# Nanobody variants against the CBM6 domain of xylanase Z

The target is the CBM6 domain of endo-1,4-beta-xylanase Z from Acetivibrio thermocellus.

Target sequence: TRIEAEDYDGINSSSIEIIGVPPEGGRGIGYITSGDYLVYKSIDFGNGATSFKAKVANANTSNIELRLNGPNGTLIGTLSVKSTGDWNTYEEQTCSISKVTGINDLYLVFKGPVNIDWFTFG

Starting nanobody, numbered sequentially like the target: EVQLVESGGGLVQPGGSLRLSCAASGFDFEYWAMSWVRQAPGKGLEWVATITNKLGITDYVDSVKGRFTISRDNAKKSLYLQMNSLRAEDTAVYYCAKGQSPYGPGNIDYRGQGTLVTVSS

Structure prediction before any mutation:
């Protein structure tokens, strides 16, 4: 089940905004700085999610920490975001996560800038 | 279709002021960072300033800080550059640009045809 990045339930940032994402009409999240986080409440991980995939753009590199039930909660994985060449070229990038079952609140804790369109657990 | 139309350029003496405008259409203006870039005769493009979507966070190239002010009006889908204390080195064609990087210099996805600013005695 794809989760749109702009459909967050909570936010901790002084700079994050919803941004346009190609093609025109698309939406995502940008203006992210290190230490920002977004909250997605009541995510159903089902019988066991072991991977995280996100559609991202980044002229450089950064990390996204995946934490449960708090910005300092259980770290289940880290996406090491690789460069996509610029801030408007989006690619799917994947990391493994600790097996997660059931309903949890997800915190995406950013350790650097990235533009993100959507994500999913597998 | 994205369209960006710049206006407000002209001839001005050193120390003078100009206000550039840009009318935008064909995209969701309020969801994109907007920039001014300029091209002096015989030179490449130089990023001048950027302003973010609704929060309006700004960044400027060092050479214009304190002299230029970027602003936007999302209801009018318009971008502005107030240029004060103009110098000969500010002479350039100024372009309104729709960008993908809100963090200062970045890729330019679209730009208009430009408006000429000449600063000369």
């Amino acid at each position: 089940t794809r989760i749109e990045a702009e459909d967050y339930d909570g936010i901790n940032s002084s700079s994050i905004e919803i941004i346009g994402v190609p093609p025109e009409g698309g939406r995502g999240i940008g203006y992210i700085t290190s230490g920002d986080y977004l909250v997605y409440k009541s995510i159903d991980f089902g019988n066991g999610a072991t991977s995280f995939k996100a559609k991202v753009a980044n002229a450089n590199t950064s990390n996204i920490e995946l934490r449960l039930n708090g910005p300092n909660g259980t770290l289940i994985g880290t996406l090491s975001v690789k460069s996509t060449g610029d801030w408007n070229t989006y690619e799917e990038q994947t990391c493994s996560i600790s097996k997660v079952t059931g309903i949890n609140d997800l915190y995406l804790v950013f350790k650097g800038p990235v533009n993100i369109d959507w994500f999913t657990f597998g | 279709e994205v369209q960006l139309v710049e206006s407000g350029g002209g001839l001005v003496q050193p120390g003078g002021s100009l206000r550039l405008s840009c009318a935008a259409s064909g995209f969701d203006f309020e969801y994109w960072a907007m920039s001014w870039v300029r091209q002096a005769p015989g030179k490449g493009l130089e990023w001048v300033a950027t302003i973010t979507n609704k929060l309006g966070i700004t960044d400027y190239v060092d050479s214009v800080k304190g002299r230029f002010t970027i602003s936007r009006d999302n209801a009018k889908k318009s971008l502005y550059l107030q240029m004060n204390s103009l110098r000969a080195e500010d002479t350039a064609v100024y372009y309104c640009a729709k960008g993908q990087s809100p963090y200062g210099p970045g890729n330019i996805d679209y730009r208009g045809q430009g408006t000429l600013v000449t600063v000369s005695s």

All structures and binding changes here are a model's predictions for each variant, not measurements.

## Candidate 1: phenylalanine in place of Tyr103

In the starting design, the first reference, Tyr103 of CDR3 hydrogen-bonds to the backbone of target Ile32 and rests against Pro113. The predicted effect is probably negative. Phenylalanine only grazes target Ser15 and Thr33, suggesting that the hydroxyl's bond is lost without compensation.

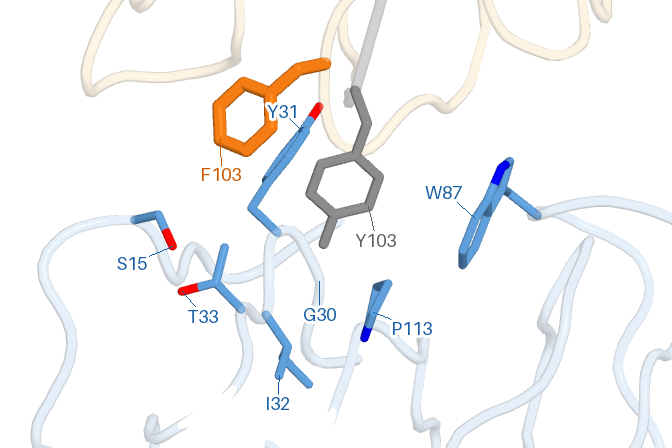
Phenylalanine (orange) in place of Tyr103 (gray), with target residues including Ile32 and Pro113 (blue). These views use one predicted model apiece and draw its polar contacts as dashes; the text counts only contacts that most of the models share.

## Candidate 2: lysine in place of Tyr31

The binder's Tyr31, in CDR1, lies against target Ile18, Ile19 and Arg27 and shares a backbone hydrogen bond with Gly20. Lysine is predicted to impair binding severely. No reliable pose emerges, but a flexible cation plausibly suits the isoleucines and arginine less than an aromatic ring does.

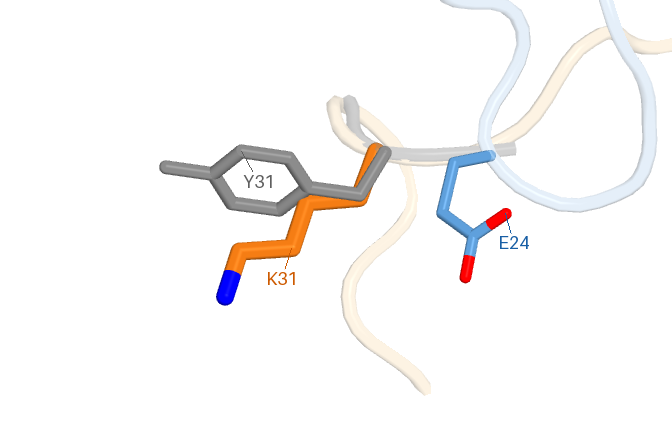
Lysine in place of binder Tyr31, with target Glu24 and the old binder overlaid on the new pose.

## Candidate 3: asparagine in place of Ser101

Ser101 in CDR3 touches target Trp87. The mutation is predicted to impair binding. Asparagine keeps that contact and adds a hydrogen bond to the same tryptophan, so the contacts do not explain the decline.

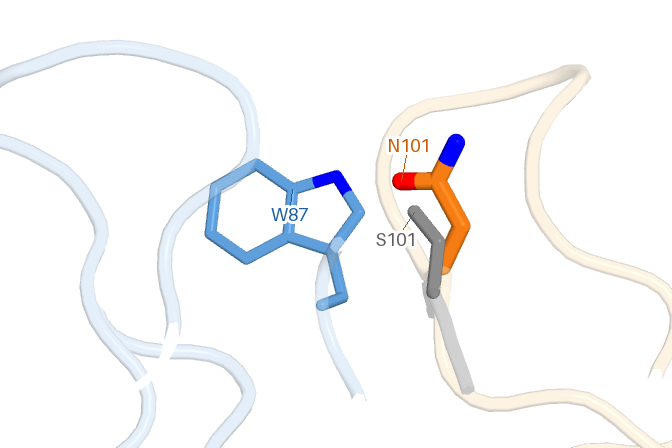
Asparagine in place of Ser101, with target Trp87.

## Candidate 4: arginine in place of Lys54

Lys54 in CDR2 hydrogen-bonds through its backbone to target Glu17. The predicted effect is negative. Arginine preserves both bond and charge, while binder Pro102 shifts from target Tyr31 to Pro113 and hydrogen bonds form elsewhere. No clear cause stands out.

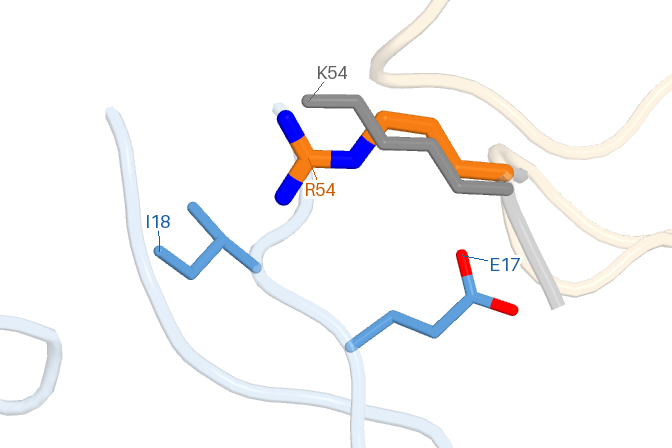
Arginine in place of Lys54, with target Glu17 and Ile18.

## Candidate 5: phenylalanine in place of Tyr31, histidine in place of Lys54

Binder Tyr31 meets target Ile18, Ile19, Gly20 and Arg27, while Lys54 bonds to target Glu17. Together the mutations are predicted to impair binding. Both new residues retain those contacts. Among other shifts, binder Asn53 loses its packing against target Tyr31, and binder Asn107 against Asp86. Neither mutation can be blamed alone.

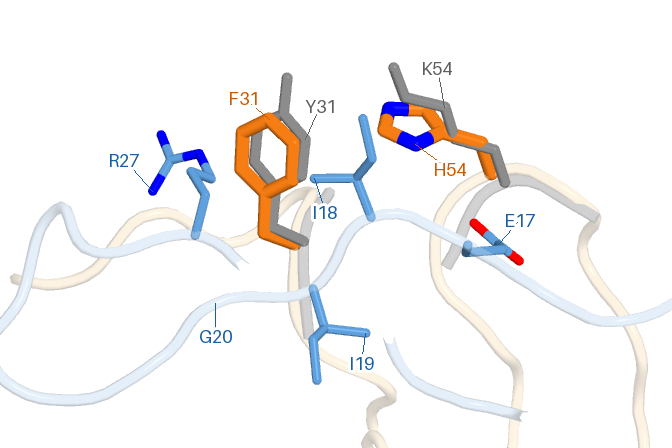
Phenylalanine and histidine in place of binder Tyr31 and Lys54, with target Glu17 through Gly20 and Arg27.

## Candidate 6: proline in place of Asn53

Asn53 in CDR2 sits against target Glu17 and Tyr31, hydrogen-bonding to that tyrosine and the Ile18 backbone. Proline is predicted to improve binding, and this candidate becomes the reference. The packing survives without either bond, and binder Gln100 gains a hydrogen bond to target Tyr31. Proline's constrained backbone may hold CDR2 in a shape that fits this strand.

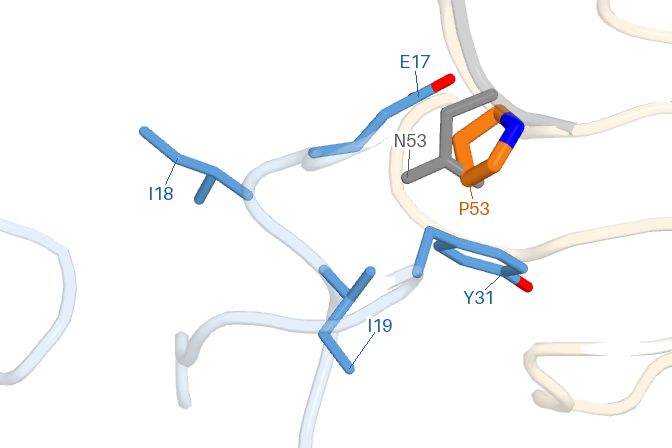
Proline in place of Asn53, with target Glu17, Ile18, Ile19 and Tyr31.

## Candidate 7: asparagine in place of Ser101, proline in place of Tyr103

In the reference, the Ser101 backbone bonds to target Tyr31, and Tyr103 leans on target Pro113. The predicted effect is positive, and both mutations join the reference.

Asn101 nestles against target Ile19 and Tyr31, hydrogen-bonding to the tyrosine and, through its backbone, to Asn115. Pro103 makes little contact, and binder Gln100 trades its contacts with target Ile19, Gly20 and Tyr31 for Asp86. Because asparagine alone is unfavorable in candidate 3, its fit may depend on one or both new prolines, though no contribution is isolated.

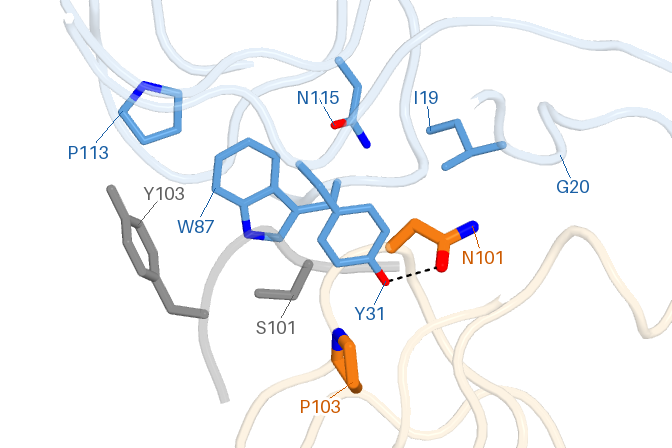
Asparagine and proline in place of Ser101 and Tyr103, with target Ile19, Tyr31, Pro113 and Asn115.

## Candidate 8: asparagine in place of Phe27

Phe27 in CDR1 only brushes target Glu24. The predicted effect is strongly negative. Asparagine touches just as lightly, but neighboring Asp28 loses its backbone bond to target Glu24 and its packing against Arg27. The phenylalanine may support CDR1 from within, a role that target contacts would not reveal.

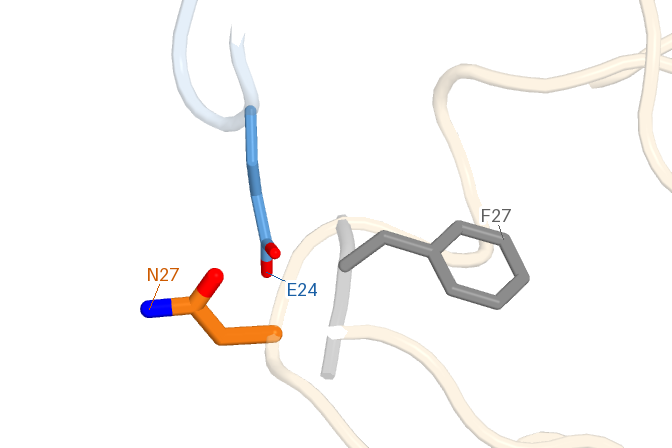
Asparagine in place of Phe27, with target Glu24 and the old binder overlaid on the new pose.

## Candidate 9: glutamine in place of Asp28

Asp28 in CDR1 forms a salt bridge with target Arg27 and a backbone bond to the similarly charged Glu24. Predicted binding is essentially unchanged, so the reference stands. Glutamine keeps the backbone bond and touches target Gly25. Losing the salt bridge may be offset by reduced repulsion and a new hydrogen bond from binder Tyr31 to target Arg27.

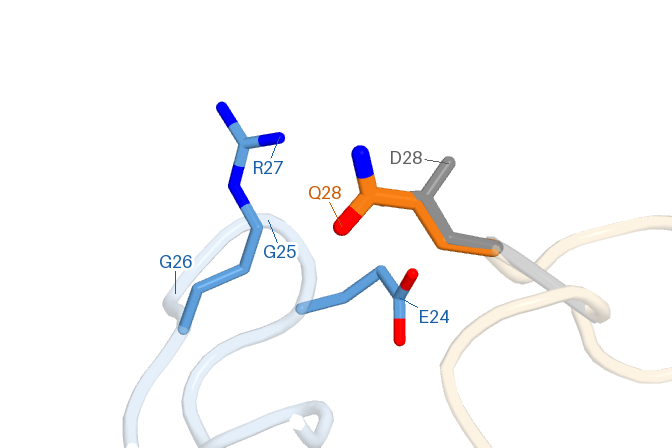
Glutamine in place of Asp28, with target Glu24 through Arg27.

## Candidate 10: histidine in place of Asp109

Asp109 in CDR3 hydrogen-bonds to target Asn88. Histidine is predicted to impair binding. It reaches Asn88 without bonding, and binder Asp28 also loses contacts. A compact carboxylate is likely the better partner for the target's amide.

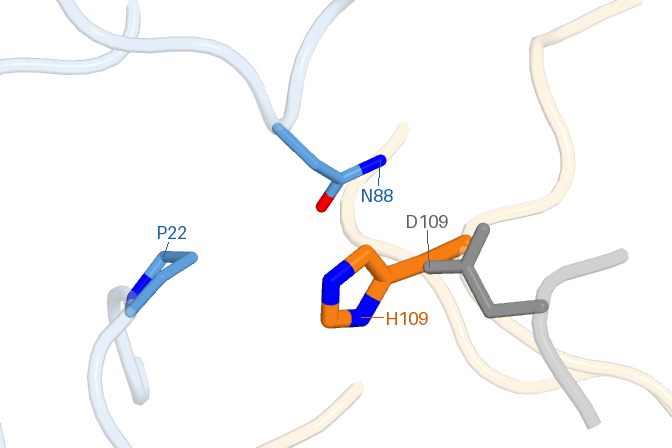
Histidine in place of Asp109, with target Pro22 and Asn88.

## Candidate 11: methionine in place of Asn101

Asn101 engages target Ile19, Tyr31 and Asn115. Here the predicted effect is negative. Methionine makes only a backbone bond to target Tyr31, and binder Gln100 loses its bond to Asp86. The longer, nonpolar side chain seems unable to sustain the amide's hydrogen-bond network.

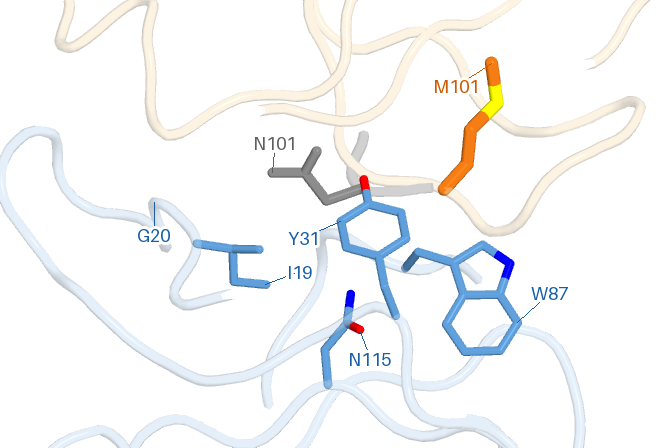
Methionine in place of Asn101, with target Ile19, Tyr31 and Asn115.

## Candidate 12: tyrosine in place of Asp28, methionine in place of Asn101

Asp28 contacts target Glu24 and Arg27, and Asn101 contacts target Ile19, Tyr31 and Asn115. The pair is predicted to impair binding. Tyr28 lies against target Glu24 and Gly25, without the salt bridge, and Met101 against target Tyr31 and Trp87. Methionine is unfavorable alone and may account for the decline, leaving tyrosine's share uncertain.

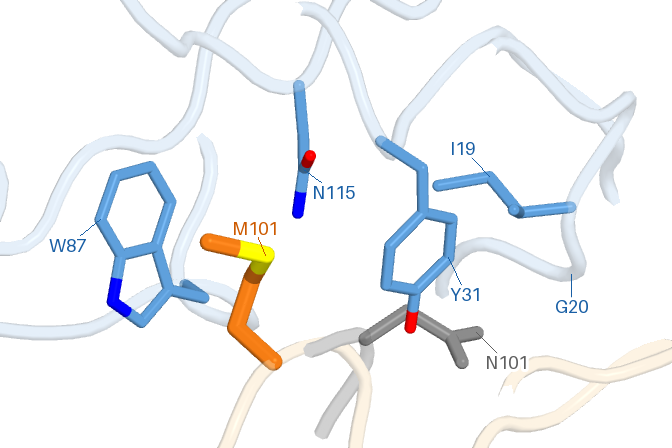
Methionine in place of Asn101, with target Ile19, Tyr31, Trp87 and Asn115.

## Candidate 13: glycine in place of Pro102

Pro102 in CDR3 rests on target Tyr31 and Trp87. Glycine is predicted to improve binding slightly and enters the reference. Its backbone hydrogen-bonds to target Tyr31, while binder Pro103 takes up contact with Trp87. Added flexibility may let the loop settle against these rings.

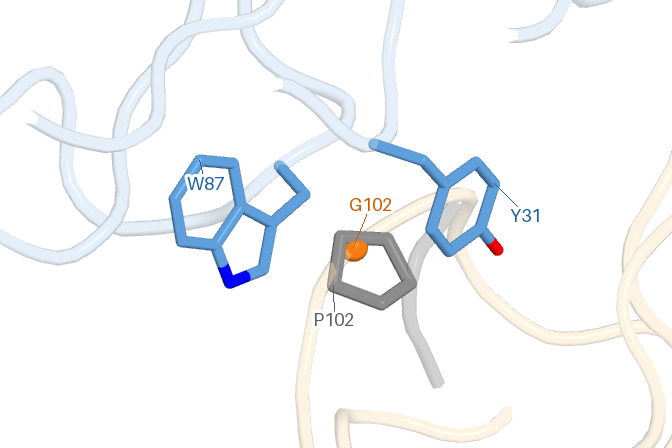
Glycine in place of Pro102, with target Tyr31 and Trp87.

## Candidate 14: alanine in place of Asn107

Asn107 in CDR3 makes glancing contact with target Asp86. The predicted effect is neutral, and the reference keeps asparagine. Alanine has no consistent target contact, suggesting that this position contributes little.

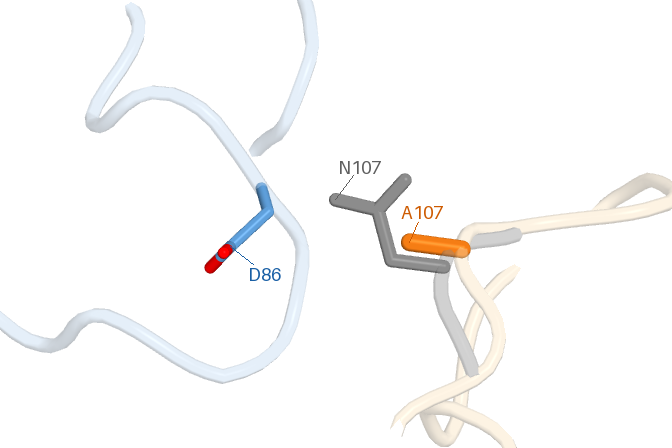
Alanine in place of Asn107, with target Asp86.

## Candidate 15: arginine in place of Lys54

The Lys54 backbone still bonds to target Glu17. Predicted binding stays about the same, and lysine is retained. Arginine makes the same bond, which needs no particular side chain. The contrast with candidate 4 suggests that its effect depends on the surrounding sequence.

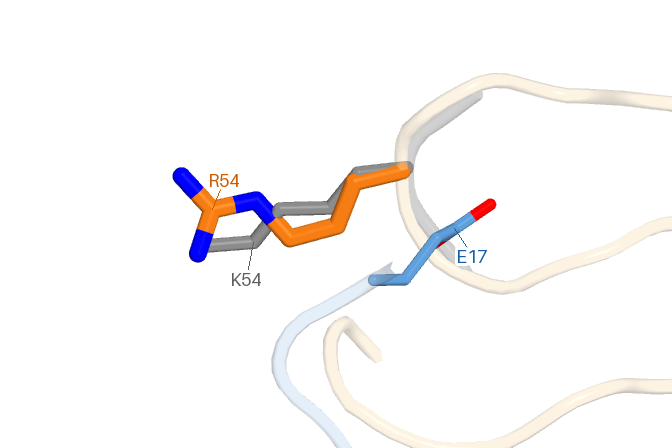
Arginine in place of Lys54, with target Glu17.

## The resulting design and the target's preferences

The best design is candidate 13, with proline in place of Asn53, asparagine in place of Ser101, glycine in place of Pro102 and proline in place of Tyr103. Its predicted binding is far better than that of the start, and its interface is modelled with confidence.

Final sequence: EVQLVESGGGLVQPGGSLRLSCAASGFDFEYWAMSWVRQAPGKGLEWVATITPKLGITDYVDSVKGRFTISRDNAKKSLYLQMNSLRAEDTAVYYCAKGQNGPGPGNIDYRGQGTLVTVSS

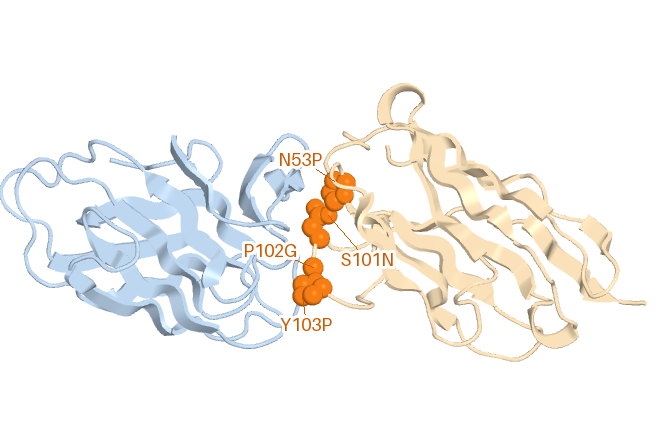
The final complex, with the target pale blue, the binder pale orange and side chains that differ from the start as orange spheres.

In CDR1, the predictions favor an aromatic residue at position 31 against target Ile18, Ile19 and Arg27, with tyrosine best supported. They also favor keeping Phe27 despite its scant contact. Position 28 accepts aspartate or glutamine.

In CDR2, they favor proline at 53 against target Glu17 and Tyr31, alongside backbone bonds from binder Lys54 and Leu55 to Glu17.

In CDR3, they favor a short amide at 101 followed by glycine and proline, a combination that meets target Ile19, Tyr31, Trp87, Pro113 and Asn115. Aspartate is preferred at 109 for its bond to target Asn88, while 107 tolerates alanine. Binder Trp32 and Gln100 also make broad contact, though neither is varied.

The predictions argue most strongly against lysine at binder position 31 and asparagine at 27, and also against methionine at 101, histidine at 109 and asparagine at 101 on its own in the starting design.